# Reading a nanobody interface on the AexT chaperone

The target is the AexT chaperone from Vibrio, or possibly one domain of it: MQPNKEFVSAIENLHLLLSINQPLKVDEVVSFLLDGQEINITEYPVGKLLMFANLPKEFSPTAEVFSQQNMFSQSATKPVLGKDEKTQSWVLWSRSDINHADAISLEEQLTSIIETLDQIWLKESTTFDGIQISDSDKYLIV

The starting binder is a 113-residue nanobody: DVQLQASGGGSVQAGGSLRLSCVASQNLSSMVTVGWYRQVPGSQRERVALIRFSKINYAGSVEGRFTISRDNAKNSIYLQMNNLKPEDSAVYYCRAGYSGYYWGQGTQVTVSS

A model of the two together, with the target as the first chain:
Amino acid sequence: MQPNKEFVSAIENLHLLLSINQPLKVDEVVSFLLDGQEINITEYPVGKLLMFANLPKEFSPTAEVFSQQNMFSQSATKPVLGKDEKTQSWVLWSRSDINHADAISLEEQLTSIIETLDQIWLKESTTFDGIQISDSDKYLIV
Amino acid sequence: DVQLQASGGGSVQAGGSLRLSCVASQNLSSMVTVGWYRQVPGSQRERVALIRFSKINYAGSVEGRFTISRDNAKNSIYLQMNNLKPEDSAVYYCRAGYSGYYWGQGTQVTVSS
């Protein structure tokens, strides 16, 4: 299956942005391991660059996290949470216009995903076991 | 699993300099977020400096005095601390990636007046 030229160009720009040392195979779906999270990138629907991360099976957002994350924003690339019914996994995803996928816009879209994962993990980790953990306790490694 | 080991702390006089190092057990090339944090006992951990992609951010209290850098070939993250002040005294921690298990072990920095 051959990906569209626009998608290949976007992935090439992303490769330059990330300074990836590994060979990059450009299929219909391209995956990166960033900060320990697999980030998947594809064209979906046609003309849109979709970035998405599958969250761990044990993850389940609270109603508060779900509502806050899915509110509309001035940022067109603010990620949203959805549940994939086939895999029963939560997915954090963002879409942008593939024809405007230069290095700056791709970095902004990736940053949105990475920052949101930070925020989601912080909120969910704080209440995951029913025990409140402060930010300082979460970041202390002994 | 990336393990981090911070070092380079110690005691210095005010106005002095220290360079902190953080060595990762594995390749840092896939870590787009690296940073340094500090904590004084009884206080909340404070972000000191962060690199995410091409952008670098510093806490206002250290801007102009501290410089974060990374060397992926050496799997290392650095914090150059110049013109140190007593209020910079803390345990310093390094970070690679988001949340949890990518924190480095802390290294104590003590600045005497």

The target's site combines a helical surface, running from Glu107 to Ser125 and joined by Leu18, with a loop carrying Asp35 between strand residues Leu34 and Gln37. The binder's CDR1 meets that loop, CDR2 rests on the helical surface, and CDR3 touches both. Numbering is sequential along each chain and follows no antibody scheme.

Nothing here has been made or assayed, so every structure and binding effect is a prediction. Each mutant is built from, and compared with, the best design so far, called the incumbent.

## CDR2 and CDR3 on the helical surface

Binder Tyr98 lies against target Asp35, Gln37, Leu117, Asp118 and Trp121, hydrogen bonding to the tryptophan, while binder Gly100 has no steady partner. Is Tyr98Thr with Gly100Ser worth synthesizing for tighter binding?

Result: No, it is predicted to bind far worse. The mutant finds no reliable placement, so contacts cannot show which edit is responsible.

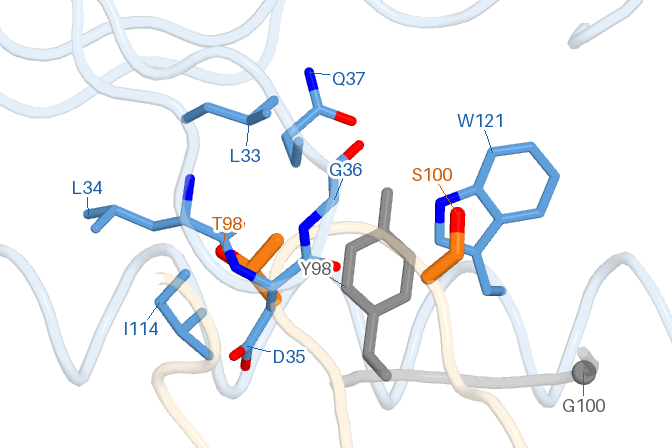
Tyr98Thr and Gly100Ser, laid onto the earlier pose near target Asp35 and Trp121, with old side chains gray, new ones orange and target residues blue. Only one of the repeated predictions is pictured each time, with dashes for its possible hydrogen bonds; the text goes by what most predictions agree on, which may be fewer bonds.

Binder Phe53 covers target Leu18, Glu107, Leu110 and Thr111. Is the binder improved by Phe53His?

Result: It appears not; predicted binding worsens greatly, and the docking becomes uncertain. Histidine keeps a ring but is polar, which probably suits this leucine-lined patch poorly.

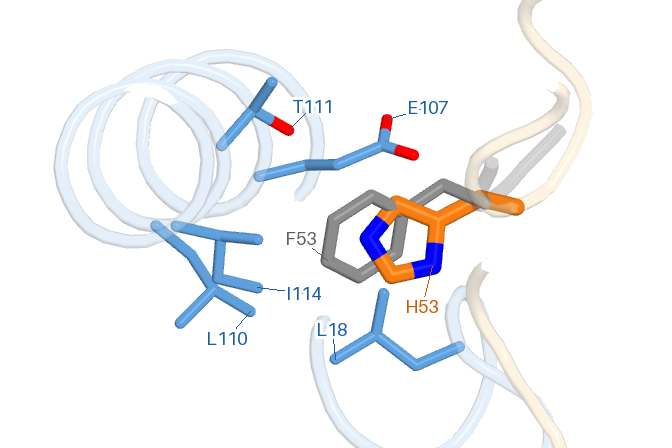
Phe53His beside target Leu18, Glu107, Leu110 and Thr111.

Binder Tyr98 spans the target from Asp35 to Trp121. Does Tyr98Ala confer improved recognition?

Result: No; predicted recognition is about the same, and the incumbent stays. The binder shifts, and alanine only grazes target Asp35 and Asp118. Despite its broad contact, the tyrosine apparently adds little overall.

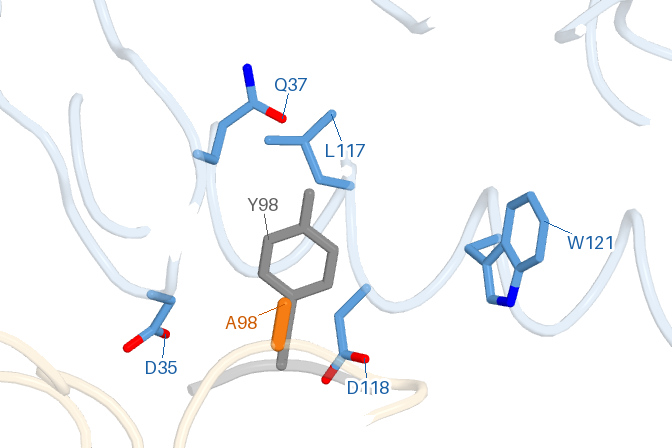
Tyr98Ala among target Asp35, Leu117, Asp118 and Trp121.

Binder Phe53 sits on the patch around target Leu110, while binder Tyr101 has no consistent contact. Is Phe53Leu with Tyr101Leu worth making?

Result: Yes, it is predicted to bind better, and both edits enter the incumbent. In a shifted pose, Leu53 keeps target Glu107, Leu110 and Thr111 but leaves Leu18, and Leu101 brushes target Leu122. Leucine preserves the nonpolar character at 53, though neither edit can be credited alone.

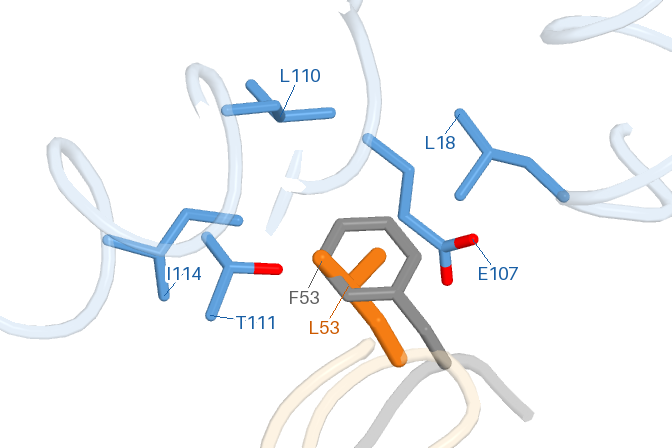
Phe53Leu beside target Leu18, Glu107, Leu110 and Thr111.

Binder Leu53 now rests on target Glu107, Leu110 and Thr111. Is the binder improved by Leu53Ser?

Result: It appears not; modelled binding falls sharply. Serine hydrogen bonds to target Glu107 but loses Leu110 and Thr111. Together with the histidine result, this suggests that nonpolar cover matters more here than an added hydrogen bond.

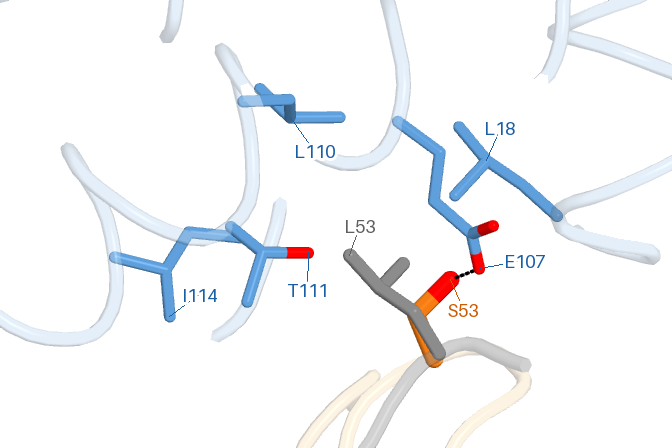
Leu53Ser beside target Glu107, Leu110 and Thr111.

In the incumbent, binder Tyr98 touches target Asp35, Gln37, Leu117 and Trp121. Does Tyr98Leu confer improved recognition?

Result: Yes, predicted recognition improves, and Leu98 is carried forward. It nestles against target Asp35, Leu117, Asp118 and Trp121 and forms a backbone-to-backbone hydrogen bond with Asp35. Binder Ser99 gains a backbone hydrogen bond to target Asp118. Leucine may fill space that alanine leaves empty while letting the loop settle better than tyrosine does.

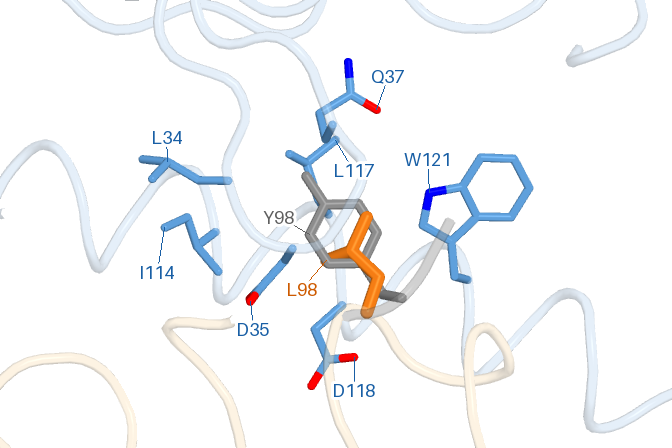
Tyr98Leu among target Asp35, Leu117, Asp118 and Trp121.

## CDR1 and its neighbors at the Asp35 loop

Binder Met31 leans on target Asp35. Is Met31Phe worth synthesizing?

Result: No, it is expected to bind worse. The ring scarcely reaches target Asp35, and binder Ser30 and Leu98 both lose their backbone pairing with that residue. A rigid, bulky side chain may unsettle the loops, outweighing contacts gained elsewhere.

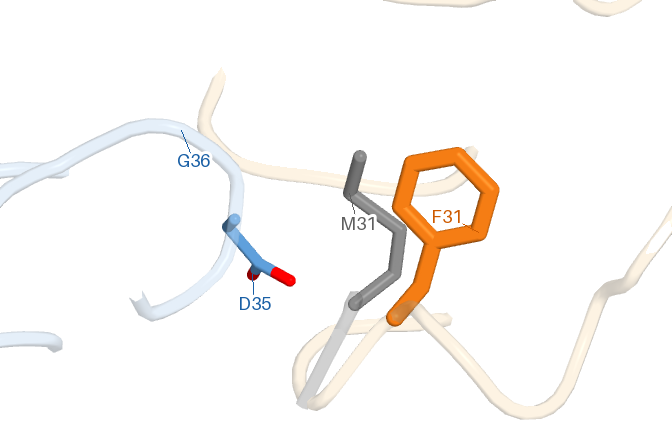
Met31Phe beside target Asp35 and Gly36.

Binder Thr33 hydrogen bonds to target Asp35 through both backbone and side chain. Is the binder improved by Thr33Leu?

Result: It appears not; predicted binding is far worse. Leucine keeps the backbone bond and touches target Asp118, but has no hydroxyl to offer Asp35. Binder Ser30 also loses its pairing with Asp35. A larger, greasy group seems ill suited between two aspartates.

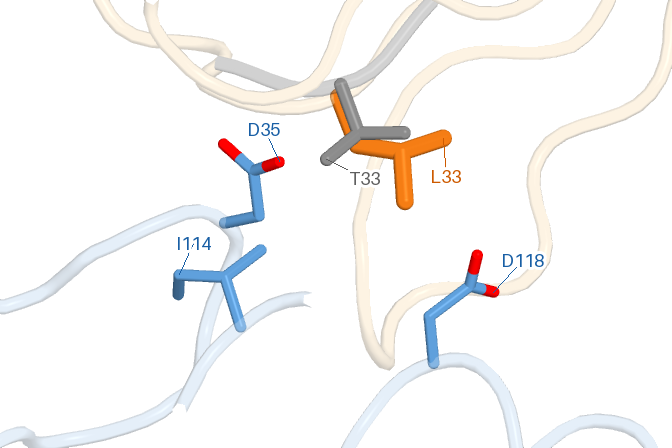
Thr33Leu near target Asp35, Ile114 and Asp118.

Binder Thr33 again holds target Asp35 by its backbone and hydroxyl. Does Thr33His confer improved recognition?

Result: No, computed recognition worsens greatly. The binder adopts a different pose, with histidine touching target Ile114 and bonding to Asp118, while only its backbone holds Asp35. Polarity alone apparently cannot replace threonine's fit.

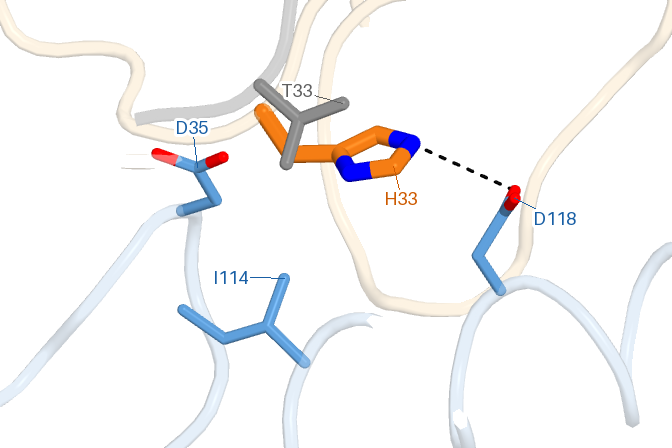
Thr33His near target Asp35, Ile114 and Asp118.

Binder Thr33 bonds to target Asp35, while binder Arg52 lies over target Thr111 and Ile114 and forms salt bridges with Glu115 and Asp118. Is Thr33Ala with Arg52Leu worth making?

Result: No, it is predicted to bind worse. Ala33 keeps only the backbone bond, and Leu52 retains the packing without either salt bridge. Binder Tyr37 picks up a hydrogen bond to target Asp118. Both edits remove partners for acidic groups, so either could explain the decline.

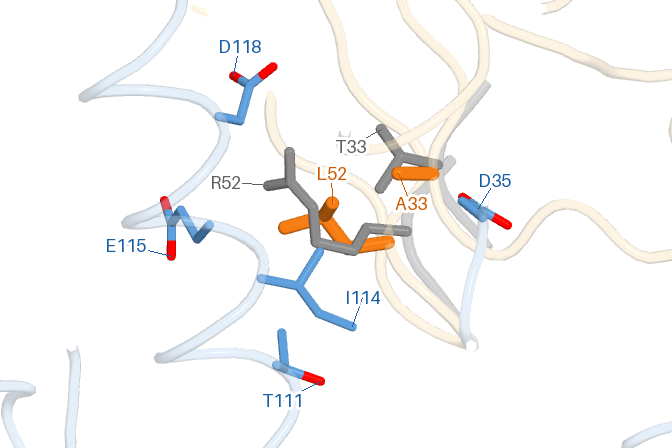
Thr33Ala and Arg52Leu near target Asp35, Ile114, Glu115 and Asp118.

Binder Met31 has target Asp35 as its only partner. Is the binder improved by Met31Ile?

Result: It appears not; predicted binding hardly changes, and methionine stays. Isoleucine makes only glancing contact with target Asp35, and binder Leu98 loses its backbone pairing there. Unlike with phenylalanine, binder Ser30 keeps its pairing, which may explain the tolerance.

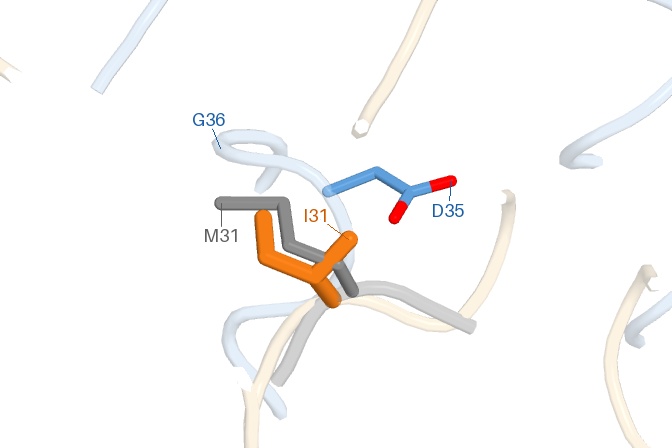
Met31Ile beside target Asp35 and Gly36.

Binder Val32 makes a backbone hydrogen bond to target Asp35, and binder Leu53 contacts target Glu107, Leu110 and Thr111. Does Val32Pro with Leu53Ile confer improved recognition?

Result: No, predicted recognition worsens. Pro32 touches target Leu34 and Ile114, while Ile53 trades target Thr111 for Leu18 and Ile114. Proline has no backbone NH to donate, and both binder positions 32 and 33 lose their bonds to Asp35. That is a plausible cause, although the isoleucine may contribute.

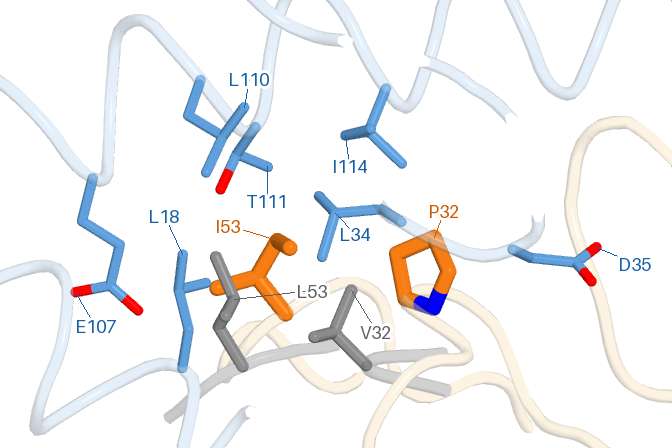
Val32Pro and Leu53Ile near target Leu34, Asp35, Leu110 and Ile114.

## CDR3 around Trp121

Binder Leu98 pairs with the backbone of target Asp35 and contacts Leu117, Asp118 and Trp121. Is Leu98Trp worth synthesizing?

Result: No, it is expected to bind worse. Tryptophan adds contact with target Gln37, but the backbone pairing disappears, as does binder Ser99's bond to target Asp118. The large ring probably pushes CDR3 out of position.

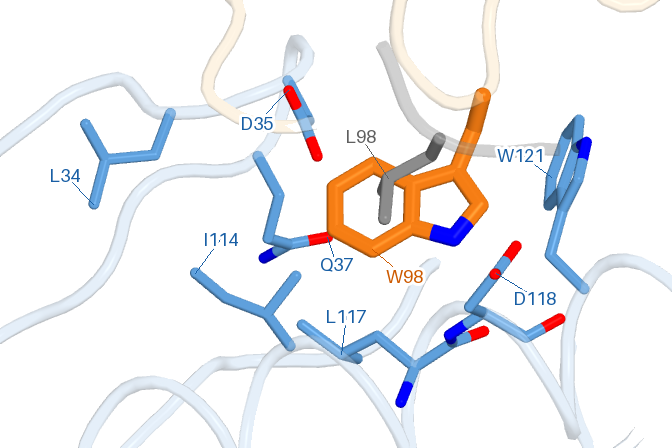
Leu98Trp among target Asp35, Gln37, Asp118 and Trp121.

Binder Ser30 pairs with the backbone of target Asp35, and the backbone of binder Ser99 bonds to target Asp118. Is the binder improved by Ser30Gln with Ser99Pro?

Result: It appears not; modelled binding is far worse. Gln30 preserves its pairing, whereas Pro99 touches target Trp121 and loses the Asp118 bond. Proline's missing NH and restricted backbone make it the likelier cause, but neither edit is tried separately.

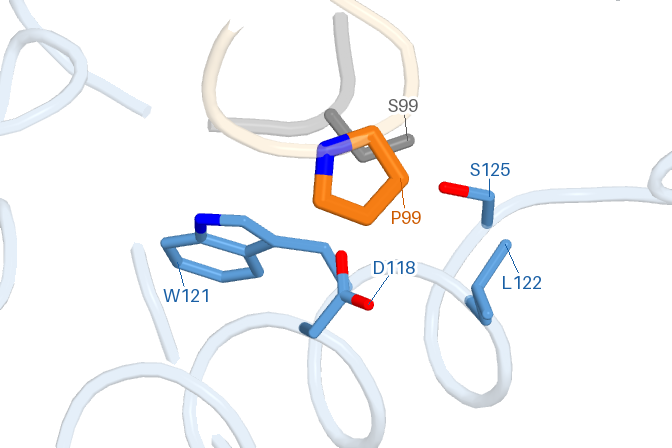
Ser99Pro near target Asp118, Trp121 and Leu122.

Binder Ser99 meets the target only through its backbone bond to Asp118. Does Ser99Tyr confer improved recognition?

Result: Yes, predicted recognition improves, and Tyr99 joins the incumbent. The backbone bond survives, and the ring spreads over target Trp121, Leu122 and Ser125. The gain likely comes from covering a largely nonpolar surface without giving up that anchor.

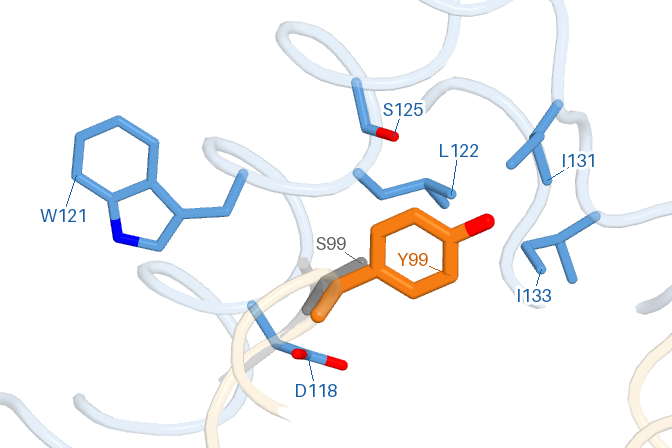
Ser99Tyr beside target Asp118, Trp121, Leu122 and Ser125.

## The binder's loops around Asp35 and Asp118

Binder Thr33 bonds to target Asp35, which binder Gly97 only skims. Is Thr33Asn with Gly97Arg worth making?

Result: No, it is predicted to bind far worse. Arg97 forms a salt bridge with target Asp118, and the Asn33 side chain bonds there instead of to Asp35. Binder Met31 and Leu98 lose interactions with Asp35 as binder Leu28 moves in. The new bonds seem not to repay this rearrangement, whichever edit drives it.

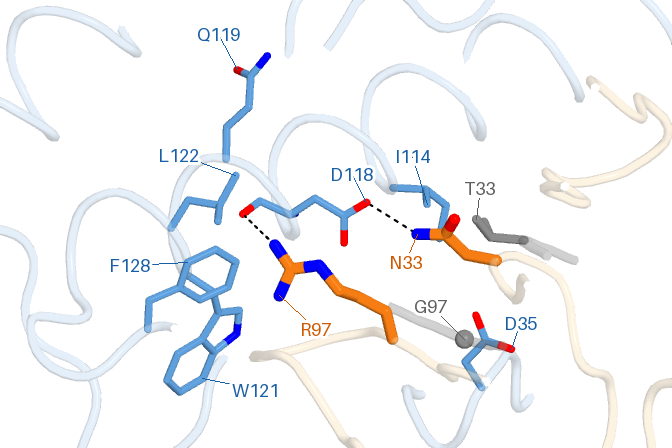
Thr33Asn and Gly97Arg near target Asp35, Ile114 and Asp118.

The hydroxyl of binder Thr33 still engages target Asp35. Is the binder improved by Thr33Gln?

Result: It appears not; computed binding drops steeply. Glutamine keeps the backbone bond but reaches across to target Asp118, while binder Ser30, Met31 and Leu98 each lose an interaction with Asp35. Every replacement at 33 forfeits the side-chain bond to Asp35, suggesting that threonine's short reach and hydroxyl both matter.

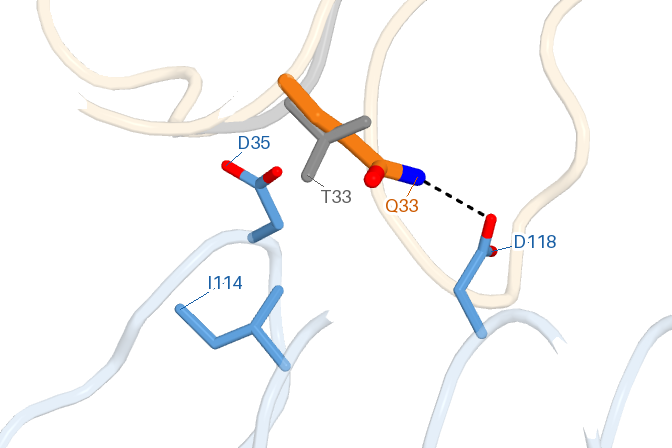
Thr33Gln near target Asp35, Ile114 and Asp118.

Binder Ser54 holds target Glu107 through backbone and side chain, and binder Leu98 contacts target Asp35, Leu117, Asp118 and Trp121. Does Ser54Asn with Leu98Tyr confer improved recognition?

Result: No, predicted recognition is far worse. Asn54 loses both bonds and only brushes target Leu17 and Glu107. Tyr98 keeps the backbone pairing with target Asp35 but packs only against Trp121. Tyrosine's earlier showing against leucine suggests it shares the cost with the lost Glu107 bonds.

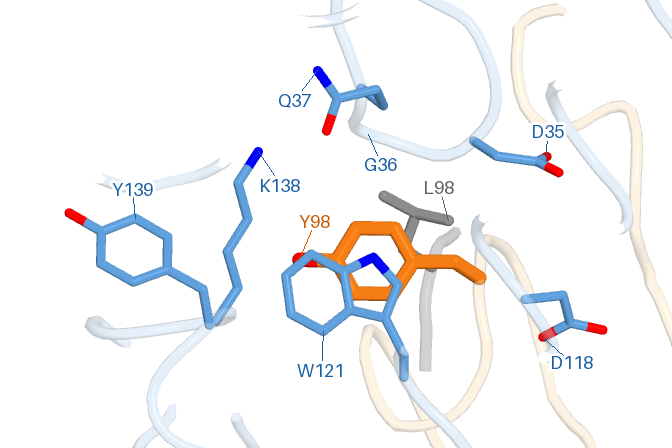
Leu98Tyr near target Asp35, Asp118 and Trp121.

## What the target favors

The best design overall carries Phe53Leu, Tyr98Leu, Ser99Tyr and Tyr101Leu. It is predicted to bind far better than the start, with a confidently modelled interface.

Its sequence is: DVQLQASGGGSVQAGGSLRLSCVASQNLSSMVTVGWYRQVPGSQRERVALIRLSKINYAGSVEGRFTISRDNAKNSIYLQMNNLKPEDSAVYYCRAGLYGLYWGQGTQVTVSS

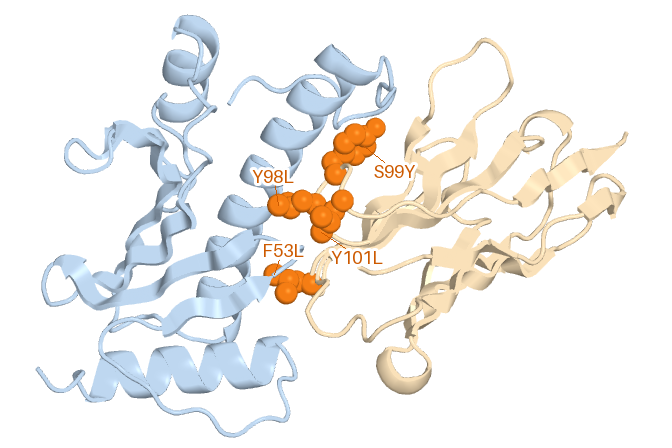
The final complex, with the target pale blue, the binder pale orange and side chains that differ from the start as orange spheres.

The predictions favor a binder that grips target Asp35 through the backbones of Ser30, Val32, Thr33 and Leu98, with threonine's hydroxyl completing the hold. They favor nonpolar leucine at binder 53 over target Leu110, leucine rather than a large ring at binder 98, and tyrosine at binder 99 across target Trp121 and Leu122. Binder 31 accepts methionine or isoleucine.

The target's acidic residues keep polar partners in the favored design: binder Ser54 meets Glu107, Arg52 meets Glu115 and Asp118, Arg95 meets Asp118, and framework Arg47 meets Asp137. None of these binder residues is edited alone, so their individual worth is less certain.

The predictions disfavor polar side chains at binder 53, larger ones at 33, phenylalanine at 31, tryptophan at 98 and, more tentatively, proline at 32 or 99. A new hydrogen bond or salt bridge is not expected to help if it costs the existing fit around target Asp35.